The target is the phage head closure protein from Clostridia incertae sedis.

Target sequence: MYINIGNFNKKIEIISYILTKDNDGFEIKTENMVWSTWAQVTNTSGTEIIRSNSDFASVKTRFLMRTPRVTIDEDMVIKFENQIYEIIYINDYGYNRHYTEIITNLTKQ

Starting minibinder: NNFEEVFKFKDEEDIIDRFLELLMKTQKKGKLTGDEVNKLFILAEKGSIEEKIELFKEVYRLYMAQ

Folding the sequences together gives this model.
């Protein structure tokens, strides 16, 4: 796989949600930024997404970045251009595993 | 001023993280192409701490130039 850092031209945030309380004591989810970095952002063809094993696979958004120096898990989300992307899959690769690819779905609210 | 004191680098990985930030900002100014950014980043990854800092200084001068 060819990696060109010059293509890491989009700034993203990786967010975890924490539970806080509103003024009435009800629990609400609050954004906690875990990591921020420059990434390459592409839409992936559905035939390249192995998880479904389907010829009618959906389009996903791929974020390629230098491996975060914090733990990232699938319960977190990516915030990019004021939109929230649900993490489906995290893969570390590249020479010496210095790069991380995160496959996501855009969350519609 | 010592660049290490001004930028307060924590460790070698911090130098690389902040160099990536500098490279991207310099590219957005149109002063480096994507291929040049890639070349500089690869050199920094391979370089000693001193070489990383010297590359950082060189790009910083470019970033600050008119």
């Amino acid at each position: 796989m060819y990696i060109n850092i010059g293509n890491f031209n989009k700034k993203i945030e990786i967010i975890s949600y924490i539970l806080t309380k509103d003024n009435d004591g009800f629990e609400i989810k609050t954004e906690n930024m875990v990591w921020s970095t420059w990434a390459q952002v592409t839409n992936t063809s559905g035939t390249e997404i192995i998880r479904s094993n389907s010829d009618f696979a959906s389009v996903k958004t791929r974020f390629l970045m230098r491996t975060p120096r914090v733990t990232i898990d699938e319960d977190m989300v990516i915030k990019f251009e004021n939109q929230i992307y649900e993490i489906i899959y995290i893969n570390d690769y590249g020479y010496n595993r210095h790069y991380t690819e995160i496959i996501t779905n855009l969350t519609k609210q | 001023n010592n660049f290490e004191e001004v930028f307060k680098f924590k460790d070698e990985e911090d130098i690389i993280d902040r160099f990536l930030e500098l490279l991207m900002k310099t590219q957005k100014k149109g002063k480096l192409t994507g291929d040049e950014v890639n070349k500089l980043f690869i050199l920094a990854e391979k370089g000693s701490i001193e070489e990383k800092i010297e590359l950082f200084k060189e790009v910083y001068r470019l970033y600050m130039a008119q």

Nothing here was measured, and every structure and outcome is a computed prediction.

The first candidate, E45A, scored far below the starting design. E45, on helix 3 of the binder, had formed a salt bridge with target R66, whereas alanine made no lasting contact with the target. Alanine has neither the reach nor the charge to pair with an arginine, so the missing bridge was the likely cause.

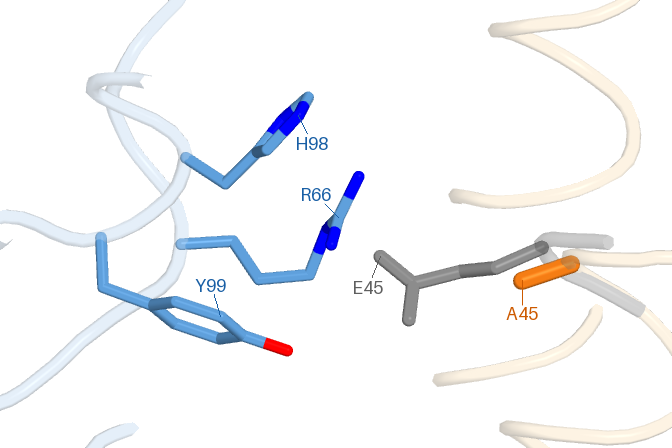
E45A near target R66, H98 and Y99, with the old side chain in gray, the new one in orange and target residues in blue. Only one of the repeated predictions is pictured each time, with dashes for its possible hydrogen bonds; the text counts only contacts that most of the models share.

I16L, on helix 2, left predicted binding about the same. The isoleucine had only grazed target R66, while leucine packed against it. Binder L20 also settled against R66, and binder E13 and D17 gained salt bridges to it. However, E13 lost its bridge to target R69 and binder D35 its hydrogen bond to target N4. The gains and losses may have cancelled, and the starting design remained the parent sequence.

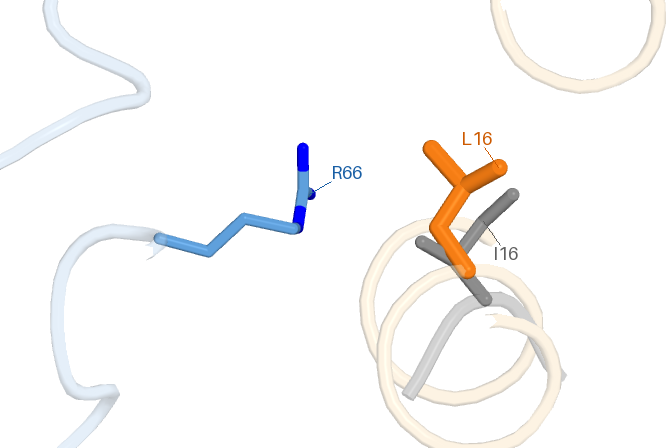
I16L beside target R66.

With E45T, the modelled interaction got far weaker. The complex could not be predicted with confidence, so there were no new contacts to inspect. Threonine is polar but short and uncharged, and presumably it could no more replace the bridge to target R66 than alanine could.

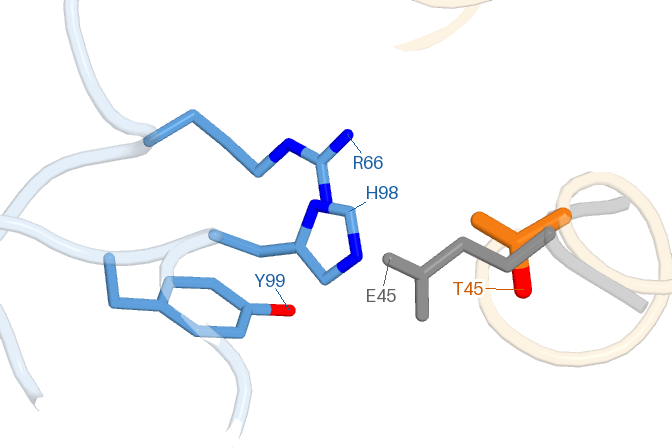
E45T with target R66, H98 and Y99.

E21K was predicted to diminish binding sharply. On helix 2, E21 had formed a salt bridge with target K11 and had both hydrogen-bonded to and packed against target W38. The lysine variant found no reliable placement. Reversing the charge would set one lysine against another and remove an acceptor for the tryptophan's ring NH, which plausibly explained the loss.

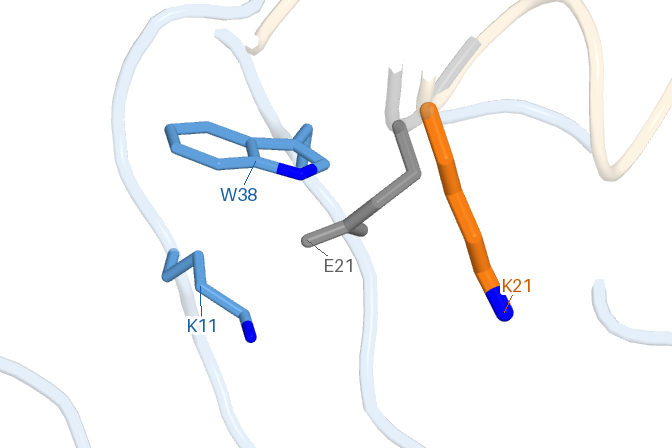
E21K with target K11 and W38.

E21D outperformed the parent sequence in silico and took its place. Aspartate kept the salt bridge to target K11 and the hydrogen bond to target W38, though it did not pack against that ring in this model. Being one carbon shorter, it may have held the same polar partners with less flexibility to give up.

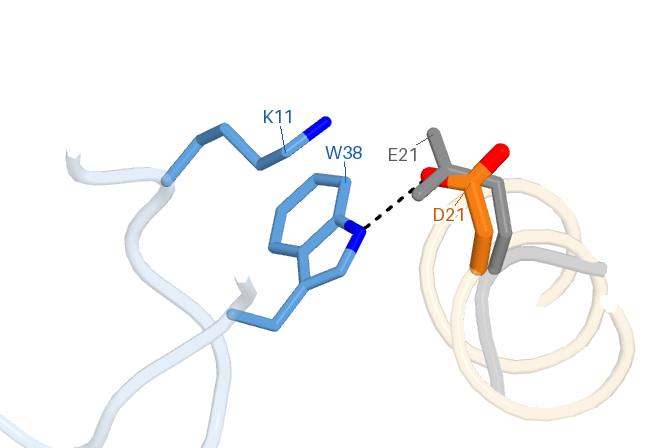
E21D with target K11 and W38.

The combination I16L+M24I+Q27M+L43A was predicted to boost binding, and all four edits entered the parent sequence. On helix 2, M24 had lain against target I5, F8 and W38, while I24 packed only against W38. Q27 gave up a hydrogen bond to the backbone of target G6, with M27 merely brushing target G6 and N9. Position 16 stayed at the fringe of target R66, and position 43, on helix 3, had no stable target contact before or after. Elsewhere, binder D17 gained a salt bridge to R66 and binder L20 packed against it. The edited sites mostly lost contacts, so the benefit may have been indirect, and no single edit could be credited.

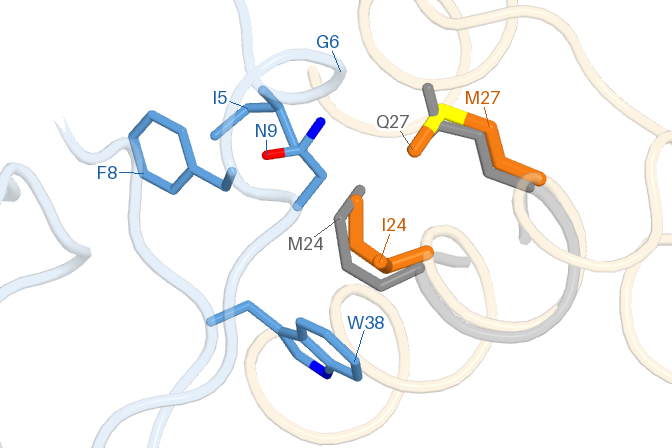
M24I and Q27M among target I5, G6, F8, N9 and W38.

F3E scored level with the parent sequence and was not kept. Neither side chain at this helix 1 position engaged the target, which probably explained why trading an aromatic ring for an acid mattered so little.

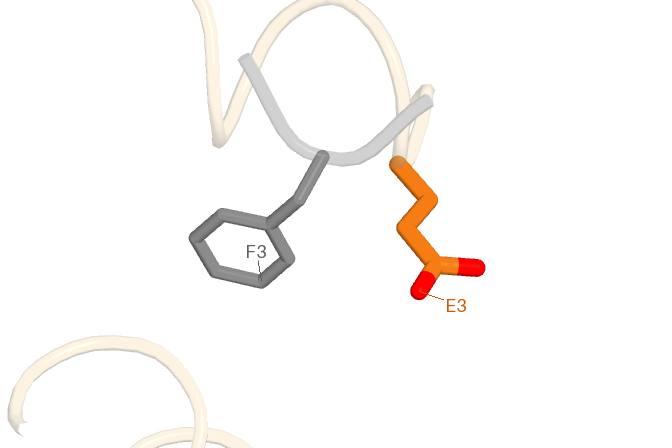
F3E, with the old binder laid onto the new pose and no target residue close enough to draw.

I49V made no real difference to the modelled interaction and was also left behind. This helix 4 position had no lasting contact with the target, with or without the extra methyl group.

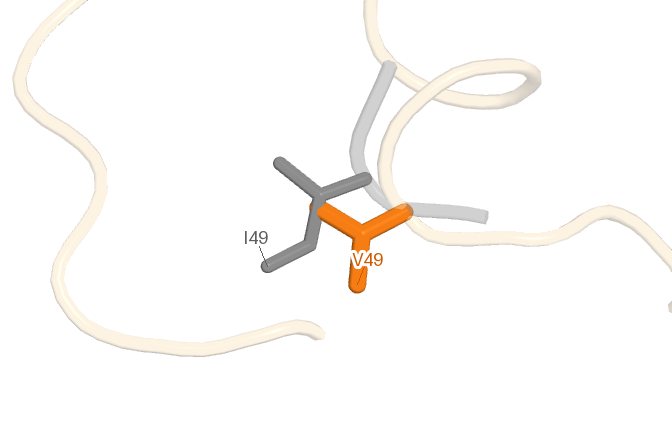
I49V, with no target residue near enough to show.

The candidate D17R+I24T+K25E+E45L underperformed badly in silico. In the parent sequence, D17 had bridged to target R66 and R69, I24 had packed against target W38, and K25 had skimmed that ring. E45 had held R66 and hydrogen-bonded to target Y99. No dependable complex emerged after the edits. They put a positive charge near two arginines, made a packing residue more polar and removed the acid at 45. That removal was a natural suspect given the earlier single edits, but the effects could not be separated.

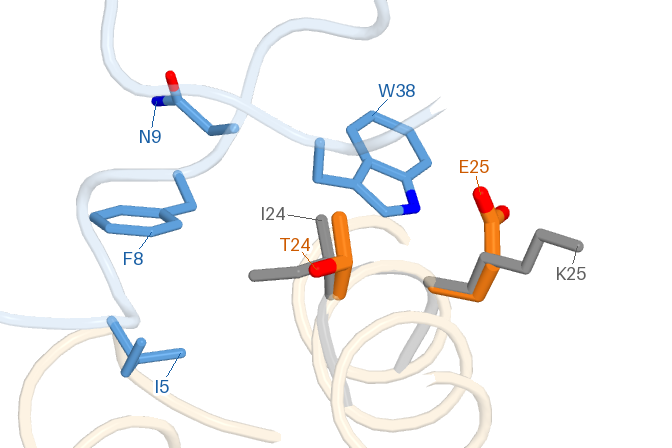
I24T and K25E near target I5, F8, N9 and W38, with the variant laid onto the earlier design's pose.

D21L was predicted to weaken binding greatly, and the binder's placement became uncertain. Leucine resembles aspartate in shape, but it can neither pair with target K11 nor accept a hydrogen bond from target W38. A greasy side chain next to the tryptophan was apparently no substitute for those polar contacts.

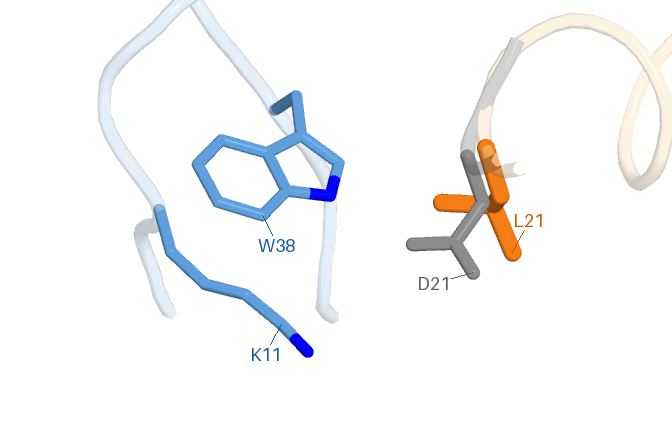
D21L next to target K11 and W38.

For K25E+N38T+F41K+E45A, the modelled interaction got much weaker. Before the edits, N38 on helix 3 had packed against target N4 and hydrogen-bonded to the backbone of target I5, while F41 had rested on target I5 and R66. The candidate replaced both, along with the E45 that linked to target R66 and Y99 and the K25 that lightly touched target W38. It yielded no trustworthy complex. Since E45A had been very damaging alone, the result said little about the other three edits.

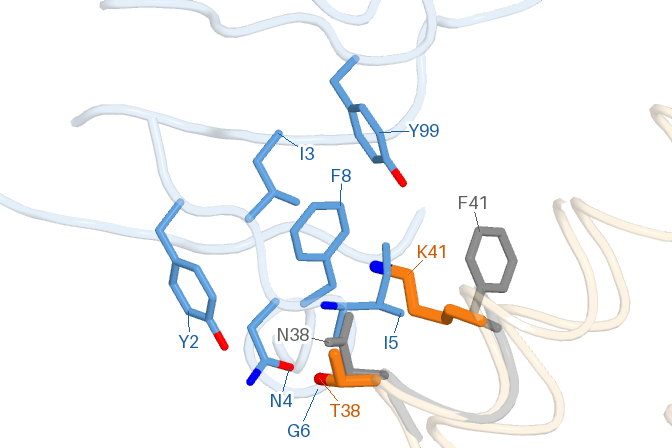
N38T and F41K with target Y2, I3, N4, I5, G6, F8 and Y99, the variant superimposed on the earlier design's pose.

D21I scored far below the parent sequence. Isoleucine only glanced off target W38, and both the hydrogen bond to that residue and the salt bridge to target K11 were gone. A new bridge from binder D11 to target R69 did not make up for them. Together with the lysine and leucine results, this suggested that position 21 needed a carboxylate.

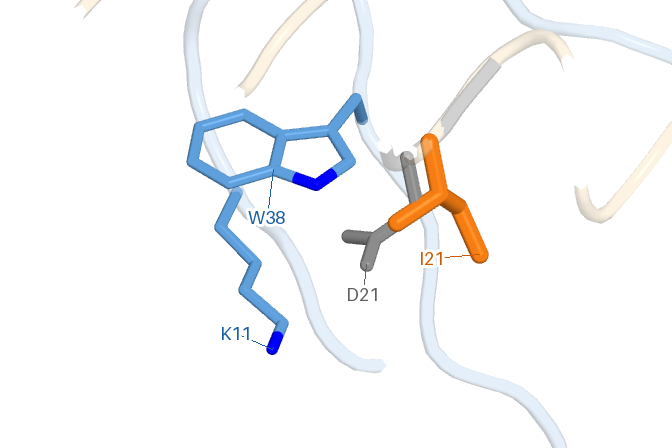
D21I alongside target K11 and W38.

K25F+G34E+F41Q+E45W was predicted to diminish binding severely. The binder shifted on the target and made several new contacts. E34 packed against target G6, and Q41 lay against target I5 while hydrogen-bonding to target Y99 and the backbone of target I3 and I5. Binder W45, L16 and E13 all met target H98, and binder D17 gained a backbone hydrogen bond with target R66.

In exchange, position 45 lost its links to R66 and Y99, and E13 lost its bridge to R66. The hydrogen bonds from binder D21 to target W38 and from binder K28 to the backbone of target N9 also disappeared, and F25 found no stable partner. The new contacts seemed to be worth less than those they displaced, though the blame could not be assigned to one edit.

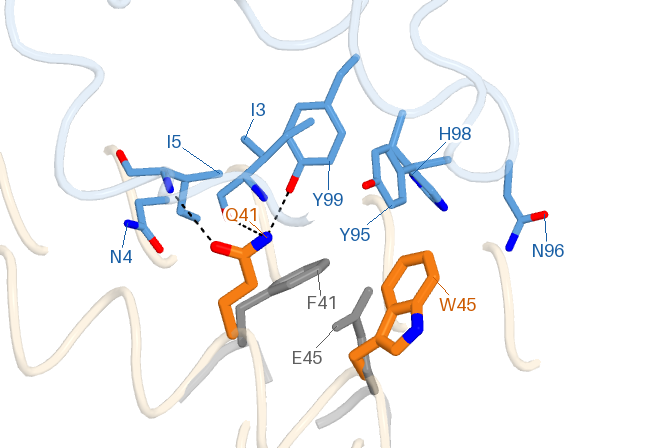
F41Q and E45W near target I3, N4, I5, Y95, N96, H98 and Y99, with the old binder laid onto the new pose.

D21N+I24Y+M27S+K28F, all on helix 2, underperformed by a wide margin in silico. Binder D21, I24 and K28 had all packed around target W38, with K28 also reaching the backbone of target N9, while M27 had been peripheral. The variant had no well-defined binding mode. Asparagine removed the charge that paired with target K11, and two new aromatic rings may have crowded W38, but neither explanation was tested alone.

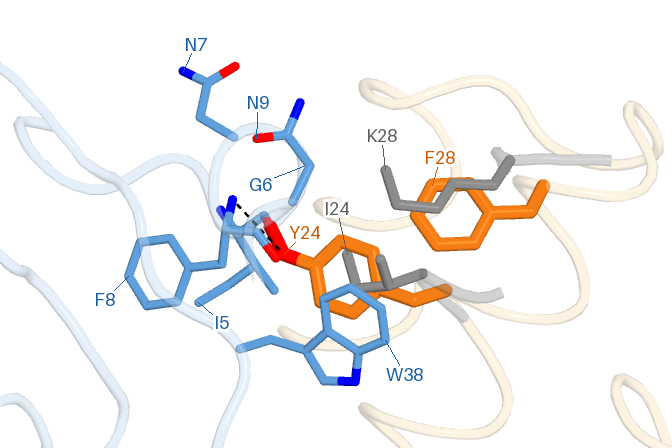
I24Y and K28F among target I5, G6, N7, F8, N9 and W38.

With L20M, predicted binding hardly changed, and the parent sequence kept its leucine. Methionine preserved this helix 2 position's packing against target I5 and R66 and extended it to target F8, while binder K28 gained packing against target N9. The site seemed to accept either hydrophobic side chain, with no evident reward for the longer reach.

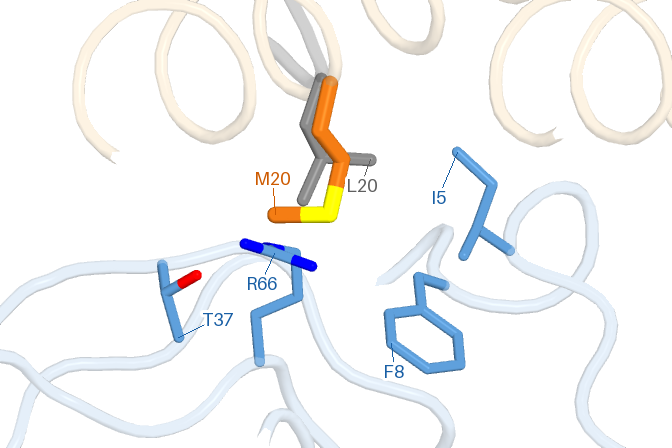
L20M with target I5, F8, T37 and R66.

N38W made the modelled interaction far weaker. Tryptophan spread over target I3, N4 and I5 but lost the hydrogen bond that asparagine had made to the I5 backbone. Farther away, binder D17 and L20 lost their contacts with target R66, and binder E45 lost its hydrogen bond to target Y99. The bulky ring probably disturbed the fit across the interface as well as removing a specific polar contact.

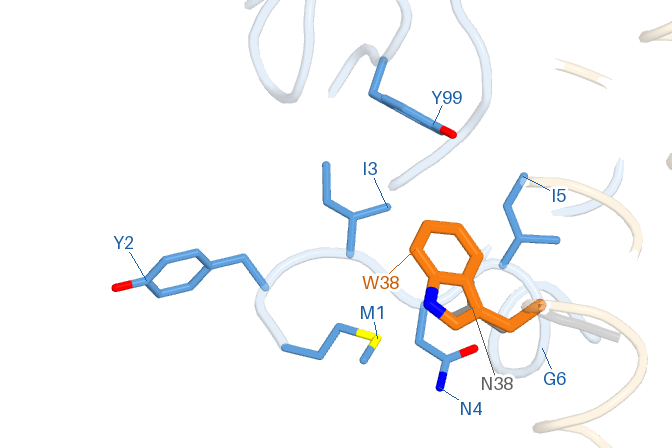
N38W with target M1, Y2, I3, N4, I5, G6 and Y99.

D17N was predicted to strengthen binding and was carried forward. Aspartate at this helix 2 position had bridged to target R66 and R69, whereas asparagine made only faint contact with those two and target W35. Meanwhile, binder D11 gained a salt bridge to R69 and binder E13 packed against it. Removing one of several neighbouring acids may have let R69 settle with other partners, though the contacts did not fully explain why giving up salt bridges helped.

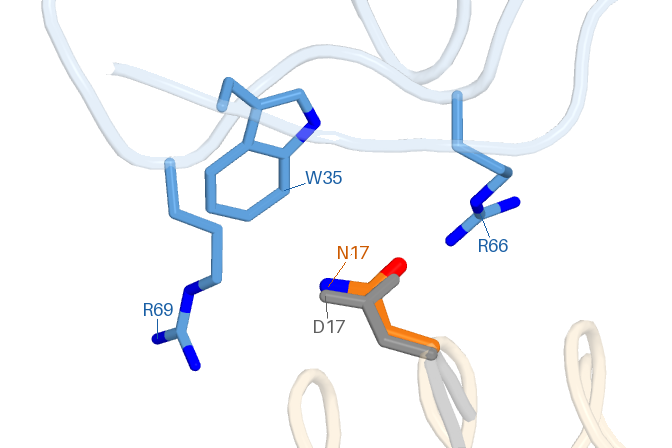
D17N near target W35, R66 and R69.

That candidate was the best overall. It carried I16L+D17N+E21D+M24I+Q27M+L43A, scored far above the starting design and had a confidently predicted interface.

Final sequence: NNFEEVFKFKDEEDILNRFLDLLIKTMKKGKLTGDEVNKLFIAAEKGSIEEKIELFKEVYRLYMAQ

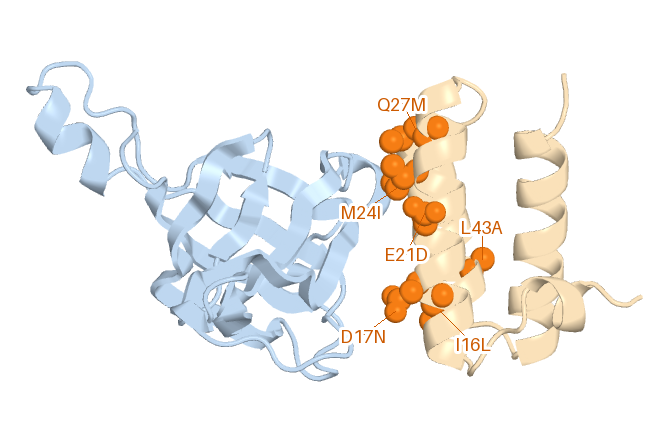
The whole final complex, with the target in pale blue, the binder in pale orange and the side chains that differ from the start as orange spheres.

For this target, the predictions favored a binder with acids at positions 21 and 45, on helices 2 and 3. Glutamate at 45 paired with target R66 and hydrogen-bonded to target Y99, and every candidate that replaced it scored far lower. At 21, aspartate was preferred to glutamate, while lysine, leucine and isoleucine were heavily penalized. Its hydrogen bond to target W38 persisted in the final model, although the earlier salt bridge to target K11 was not evident there.

Between those acids, the favored designs had a hydrophobic patch. Binder L20, I24, V37 and F41 surrounded target I5 in the final model, with I24 also reaching target F8 and W38, and methionine was tolerated at 20. Binder K25 and K28 lay against W38, while K28 and N38 hydrogen-bonded to the target backbone at N9 and I5, respectively. Near target R66 and R69, binder E13 and D11 supplied the negative charge, and neutral asparagine was preferred to aspartate at 17.

The predictions argued against removing the acid at 21 or 45, or trading the backbone hydrogen bond at 38 for a bulky ring. The edits away from the interface at 3 and 49 brought no benefit, and extra contacts alone were a poor guide to stronger predicted binding.